# Nanobody design against a Leptolyngbyaceae thioredoxin domain-containing protein

The target was a thioredoxin domain-containing protein from Leptolyngbyaceae, or possibly one domain of it. Its site was a largely helical, hydrophobic surface with polar edges.

Target sequence: MTHNRDYNFLFVPPSVRDHIQGVLNAAVVLVMYADYECFQSANMYRLIKAAQQQLRVSFRENDLCFIFRHFPQVQIHPHAQRAAEAAEAAATQSQFWQMHEMLDRFKFIPL

Starting nanobody: EVQLVESGGGVVQPGGSLRLSCVASRILDDLYLLAWYRQTPGNQRDWLATISGLGLTMYADSVKGRFTVSRDNAKNTVYLQMNSLRPEDTALYYCRDVLSGYWGQGTLVTVSS

Predicted structure:
Amino acid sequence: MTHNRDYNFLFVPPSVRDHIQGVLNAAVVLVMYADYECFQSANMYRLIKAAQQQLRVSFRENDLCFIFRHFPQVQIHPHAQRAAEAAEAAATQSQFWQMHEMLDRFKFIPL
Amino acid sequence: EVQLVESGGGVVQPGGSLRLSCVASRILDDLYLLAWYRQTPGNQRDWLATISGLGLTMYADSVKGRFTVSRDNAKNTVYLQMNSLRPEDTALYYCRDVLSGYWGQGTLVTVSS
């Protein structure tokens, strides 16, 4: 049976390889394609963390699901691919987000 | 090119301690992510611990609470303090510059009764 025009089919669906904070049935599912050497990626991540904090203090943390995906721009960023690989290596030990925090600060130290 | 030289390996009894050193040929403030790995014969290198240029640390579950990574930028050195050593900690220990991919030569740790 097909379907209604469910544009989620055109969106790359979540998989076990995705790095997820929150629940997939949240009202909003936000997918970020990011590069650890990209300022816009680091800035967007900061905005997402701020939104998650506001939802947490309002007891609405299940309203947002955040999915992180690698998009290293290897043509212009000499360390982006290996940074993504380092995060995936940490993921094999259930420590993706800890390494992610180190890599997020790689070039863009939070103020 | 980065050169990393590990030292401090040796033979120690179970329950003992060792401190490994990794000296970098470049100033450590250029080397943002330094990590310790270990390898037993016939196996892949296992990640143990990472330290960032800001002093953030993370550890594999297998060594958390027993191993501590630290850095001394004035000496261009990263340390691995290993406590409560067990026979299964016997391995060749490597330092790595994670973002460049360069490895040190390794230093051997043997834990035997």

All structures and outcomes here were computed, and none was tested experimentally. Numbering is sequential along each chain, with no antibody scheme. Each mutant was made from and compared with the template, meaning the best design so far.

## The CDRs and the helical face

Initially, binder Leu33, Thr50 and Met58 covered the target's Met99 and Met102, while binder Trp47 lay against target Gln93 and Gln95. In CDR3, Leu99 rested on target Ala83 and Phe106, its backbone hydrogen-bonding to target His79 and Arg82.

The binder was changed by Y59E + V98D + L99F + S100D, and a large predicted impairment followed. The swaps enlarged Leu99, put acids beside target Arg82 and replaced Tyr59, whose backbone had bonded to target Gln95. Although acids might complement an arginine, no reliable complex emerged, and no single swap could be blamed.

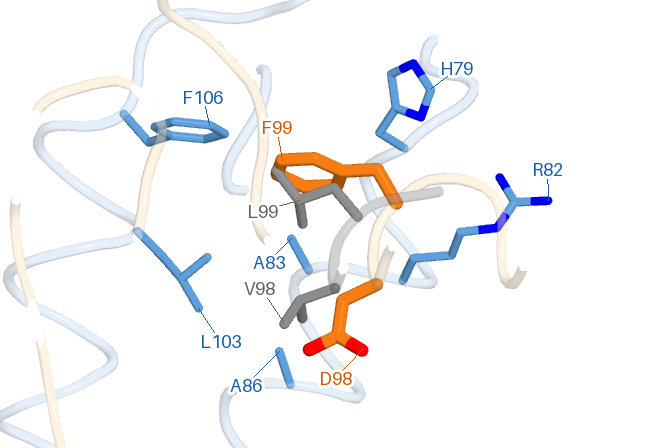
L99F and V98D near target His79, Arg82, Ala83 and Phe106, with old side chains gray, new ones orange and target residues blue. These views use one predicted model apiece and draw its polar contacts as dashes; the discussion ignores those that don't recur across predictions.

L31W + L54R + M58P + S100E was predicted to strengthen binding and became the template. In CDR1, Trp31 reached target Phe106 and Lys107, where leucine had made no lasting contact. In CDR2, Arg54 turned a glancing touch into hydrogen bonds with the target backbone at Ile109 and Pro110, plus packing on Leu111. Binder Pro58 kept methionine's contacts except target Gln95, and binder Glu100 bonded to target His79. Any of these could have contributed.

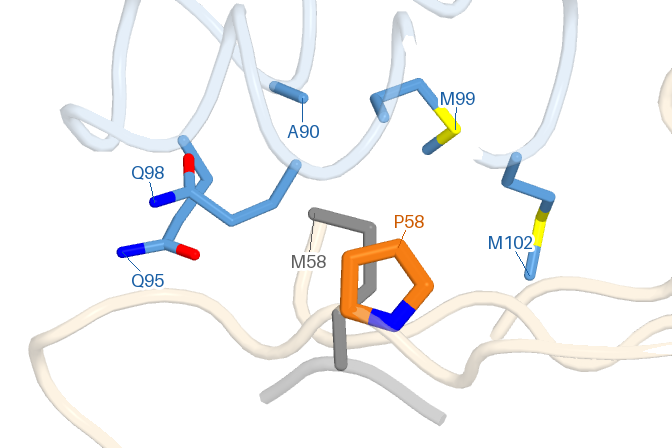
M58P beside target Gln95, Gln98, Met99 and Met102.

The predicted consequence of S52R was weakened binding. This CDR2 serine had rested on target Phe106, whereas arginine lay against target Met102 and bonded to its backbone. Binder Trp31 gained target Ile109, but binder Leu56 lost target Glu101. The new bond may not have repaid the cost of placing a bulky, charged group on a hydrophobic surface.

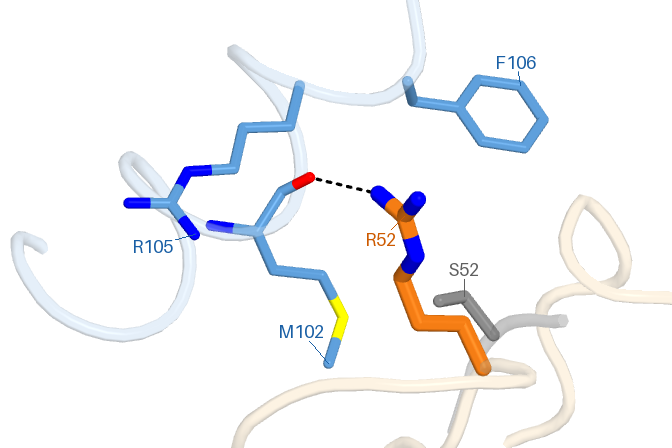
S52R beside target Met102, Arg105 and Phe106.

## Around target Met99, Met102 and Phe106

Bearing L33T + L99G, the binder was expected to bind far less strongly. Both leucines had touched target Phe106, with Leu33 also on target Met102 and Leu99 on target His79 and Ala83. The mutant could not be placed with confidence, plausibly because so much hydrophobic surface was gone.

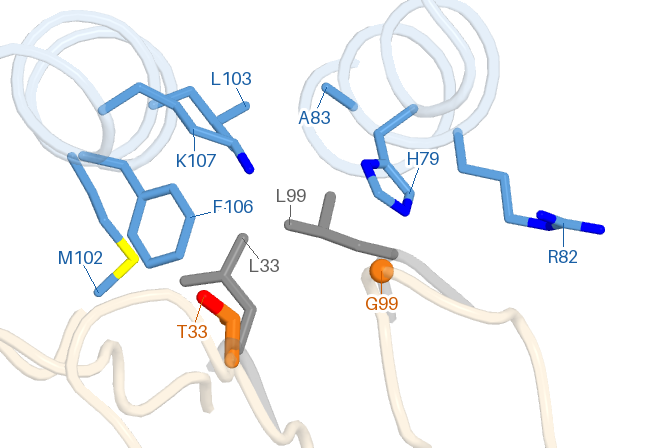
L99G and L33T laid onto the template's pose, near target Ala83, Met102 and Phe106.

For T50M + R54P, computed affinity declined steeply from the template, leaving no dependable binding mode. Methionine may have crowded the space where Thr50 met target Met99 and Met102. Proline, meanwhile, could not donate the hydrogen bonds that Arg54 had made to the target's tail. The two effects were not separated.

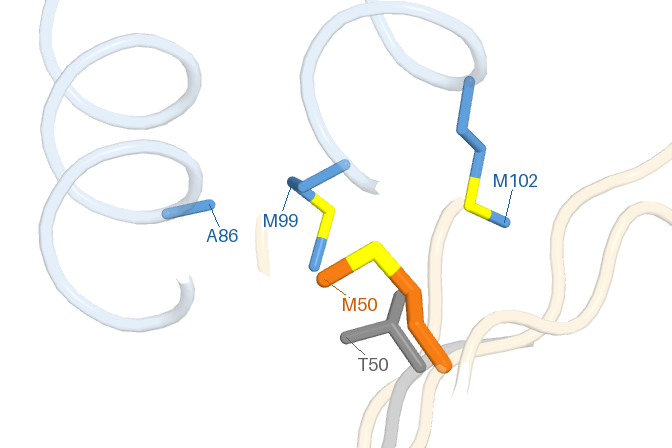
T50M beside target Ala86, Met99 and Met102.

Once Y32V + I51F + S52L + Y59D was introduced, the modelled interaction weakened greatly and its geometry became uncertain. Of the replaced residues, only Ser52 had packed against the target, at Phe106. Enlarging it may again have hurt, though phenylalanine at the non-contacting position 51 could also have disturbed the nanobody itself.

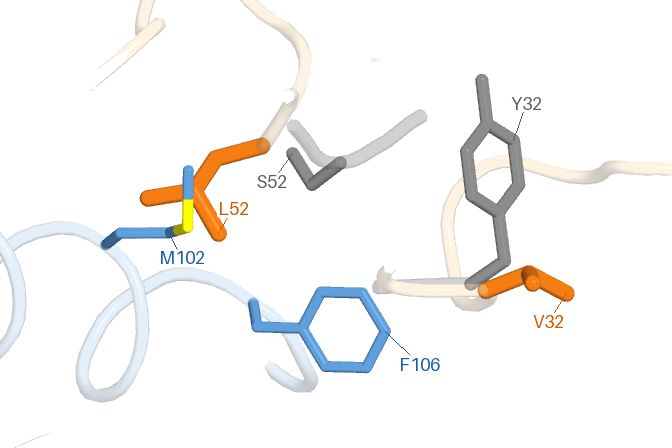
S52L and Y32V laid onto the template's pose, near target Met102 and Phe106.

Changing the binder by D30S + L33H + I51V + R96G severely impaired predicted binding, with no convincing complex. Removing Arg96 eliminated a like charge near target Arg82, but histidine put a polar ring where Leu33 had met target Met102 and Phe106. Any electrostatic relief was apparently outweighed.

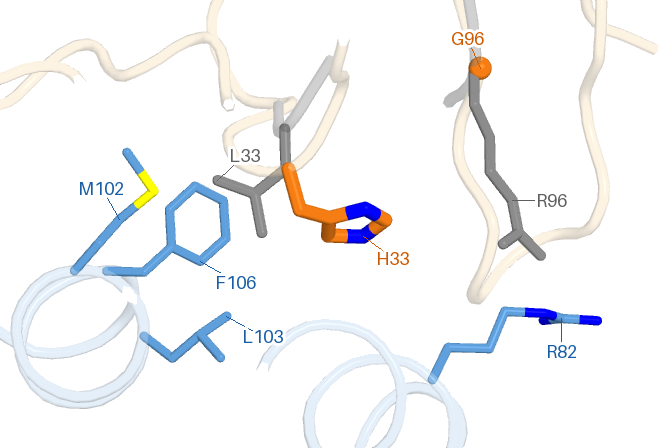
L33H and R96G laid onto the template's pose, near target Arg82, Met102 and Phe106.

## The rim of the interface

Y32R + Y59G was predicted to strengthen binding and was carried forward. Before and after, binder position 32 only grazed target Phe106, and position 59 only grazed target Gln95. Elsewhere, framework Ser62 gained hydrogen bonds to target Gln93, while binder Trp31 lost target Lys107 and binder Lys64 lost its bond to target Gln95. The swapped residues' own contacts did not explain the gain.

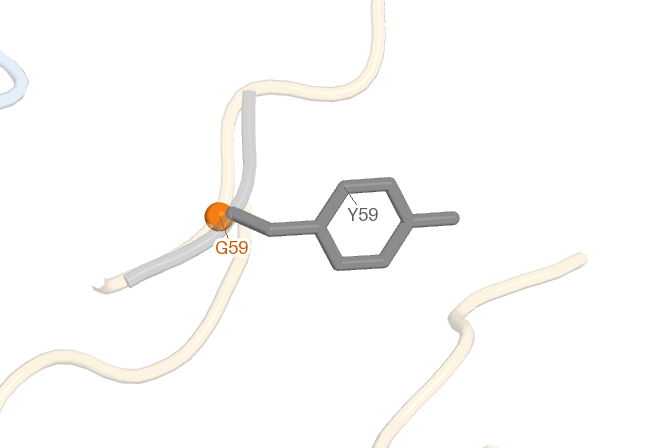
Y59G, with no target residue close enough to be drawn.

The computed consequence of G59Y was roughly preserved binding, so the template kept Gly59. Tyrosine likewise just brushed target Gln95. Binder Ser62 lost its backbone bond to target Gln93, and target His79 bonded to the binder's Leu99 backbone instead of Glu100. Since this reversion cost little, Y32R probably accounted for the preceding gain.

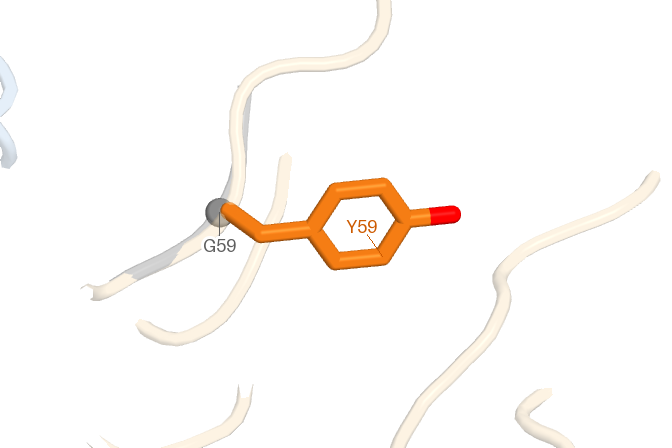
G59Y, with no target residue within drawing range.

Bearing G59A, the binder was expected to bind with about unchanged strength, and the template stayed. Alanine remained at the fringe of target Gln95. Binder Ser62 lost its bonds to target Gln93, which suggested that they were dispensable.

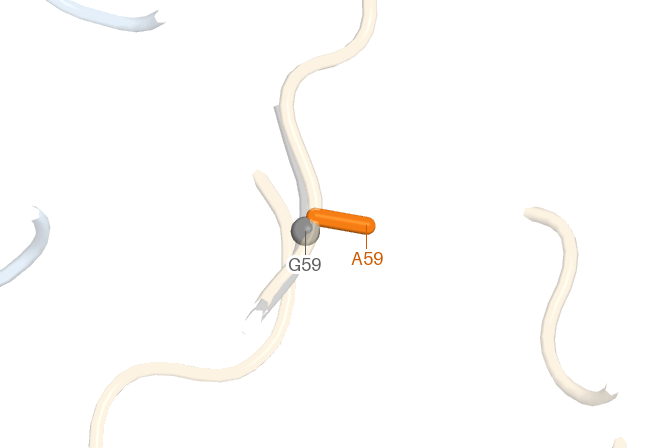
G59A, with no target residue near enough to show.

## CDR3, CDR1 and the surface from target His79 to Phe106

Predicted affinity for L33V + S52T + L99N + G101L fell far below the template's, and no trustworthy arrangement was found. Leu33, Ser52 and Leu99 had all touched target Phe106. Polar asparagine seemed a poor substitute for Leu99, which also met target His79, Ala83 and Phe108, but its effect was not isolated.

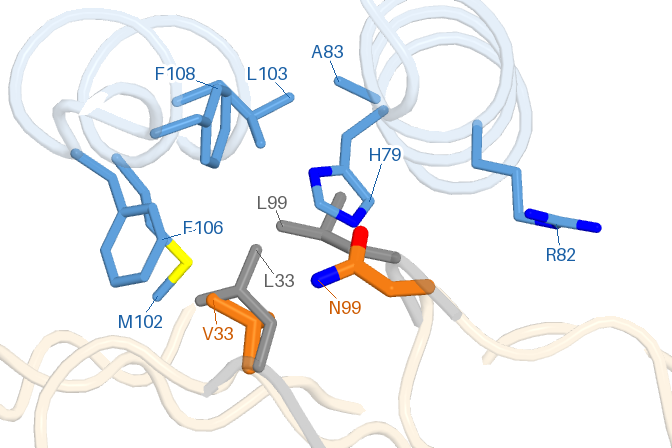
L99N and L33V laid onto the template's pose, near target His79, Ala83, Phe106 and Phe108.

Once W31V + V98W was introduced, the modelled interaction weakened sharply, with no well-defined docking. One swap removed the ring that lay on target Phe106. The other put a large ring where Val98 had skimmed target Arg82 and Ala86, possibly crowding that helix.

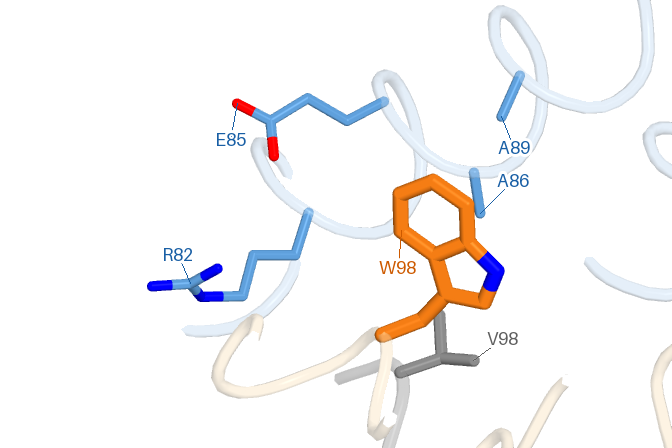
V98W beside target Arg82, Glu85, Ala86 and Ala89.

The binder was changed by L99T + G101Y, and predicted binding was greatly impaired, leaving its placement unresolved. Threonine offered less reach and more polarity than leucine for target Ala83, Phe106 and Phe108. Tyrosine added bulk where Gly101 had scarcely met target Arg82. Either could have been responsible.

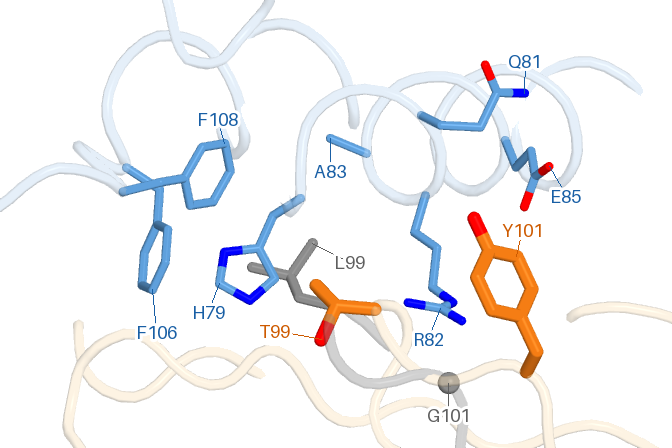
L99T and G101Y laid onto the template's pose, near target Arg82, Ala83, Phe106 and Phe108.

L99I alone was predicted to weaken binding greatly. Isoleucine retained packing on target His79, Phe106 and Phe108, and its backbone bonded to target His79 as well as Arg82. However, it lost target Ala83, and binder Glu100 lost its bond to His79. Because isoleucine matches leucine in size but branches nearer the backbone, shape appeared to matter here beyond hydrophobicity. That fitted the poor showing of every other mutant lacking Leu99.

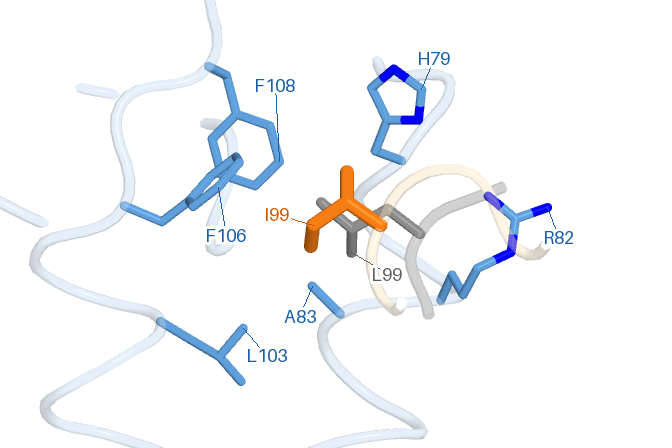
L99I among target His79, Arg82, Ala83, Phe106 and Phe108.

## The flanks near target Leu111 and Gln95

The predicted consequence of W31L + G59L was essentially preserved binding, and the template was retained. Binder Leu31 kept the contact with target Phe106 and added target Leu111, while binder Leu59 hardly touched target Gln95. An aromatic ring at position 31 therefore seemed unnecessary.

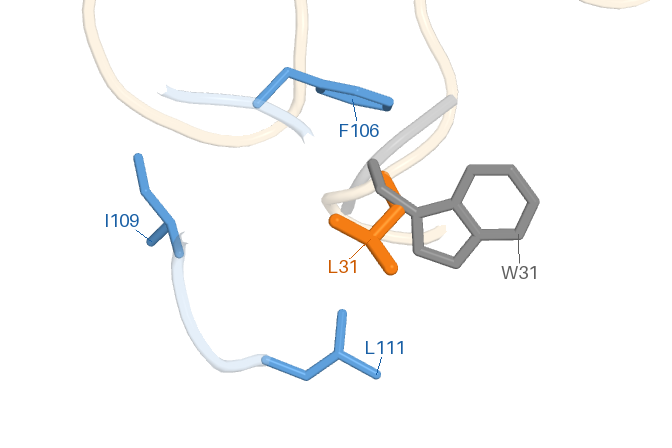
W31L beside target Phe106, Ile109 and Leu111.

Bearing P58L, the binder was predicted to bind more strongly, and this mutant became the template. Leucine kept proline's contacts with target Gln98 and Met99 but exchanged Met102 for Gln95. Binder Leu33 lost target Phe106, and binder Thr50 lost target Met102. Leucine may have fitted the glutamine edge better than the compact proline ring. The original methionine had also reached target Gln95, but was never compared directly with leucine.

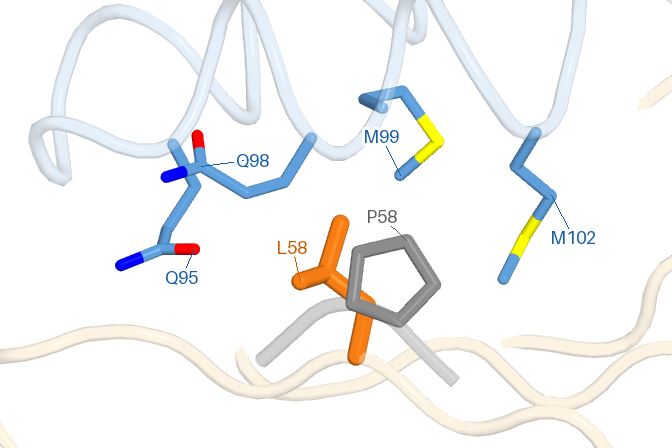
P58L beside target Gln95, Gln98, Met99 and Met102.

## The whole interface

The P58L mutant was the best design overall, with predicted binding far better than the start. It carried L31W + Y32R + L54R + M58L + Y59G + S100E.

Final nanobody: EVQLVESGGGVVQPGGSLRLSCVASRILDDWRLLAWYRQTPGNQRDWLATISGRGLTLGADSVKGRFTVSRDNAKNTVYLQMNSLRPEDTALYYCRDVLEGYWGQGTLVTVSS

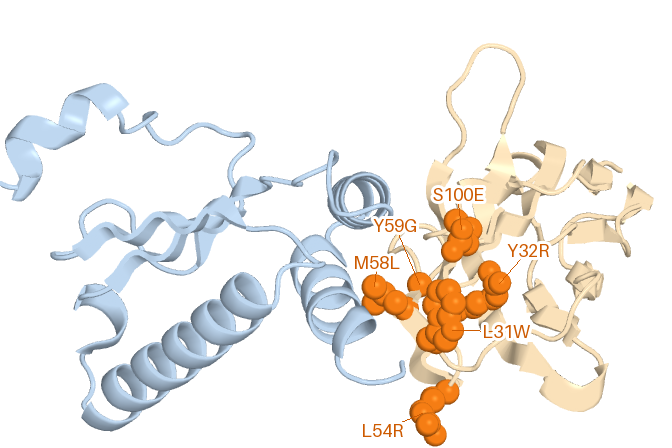
The final complex, with the target pale blue, the binder pale orange and side chains differing from the start as orange spheres.

The predictions favored leucine specifically at binder position 99, against target His79, Ala83 and Phe106, and leucine over proline at 58. Binder Leu33, Trp47 and Thr50 completed the packing over the target's methionines. At the edges, the favored designs had Arg54 on the target's tail and Glu100 bonded to target His79, although neither swap was tested alone. Binder Arg32 seemed helpful despite little contact, position 31 accepted tryptophan or leucine, and position 59 tolerated glycine, alanine, leucine or tyrosine.

The predictions disfavored replacing binder Leu99, even with isoleucine, and putting arginine in place of the small Ser52. Less certainly, since the evidence came from combined swaps, they argued against smaller or polar residues at binder position 33 and added bulk at 50, 98 or 101.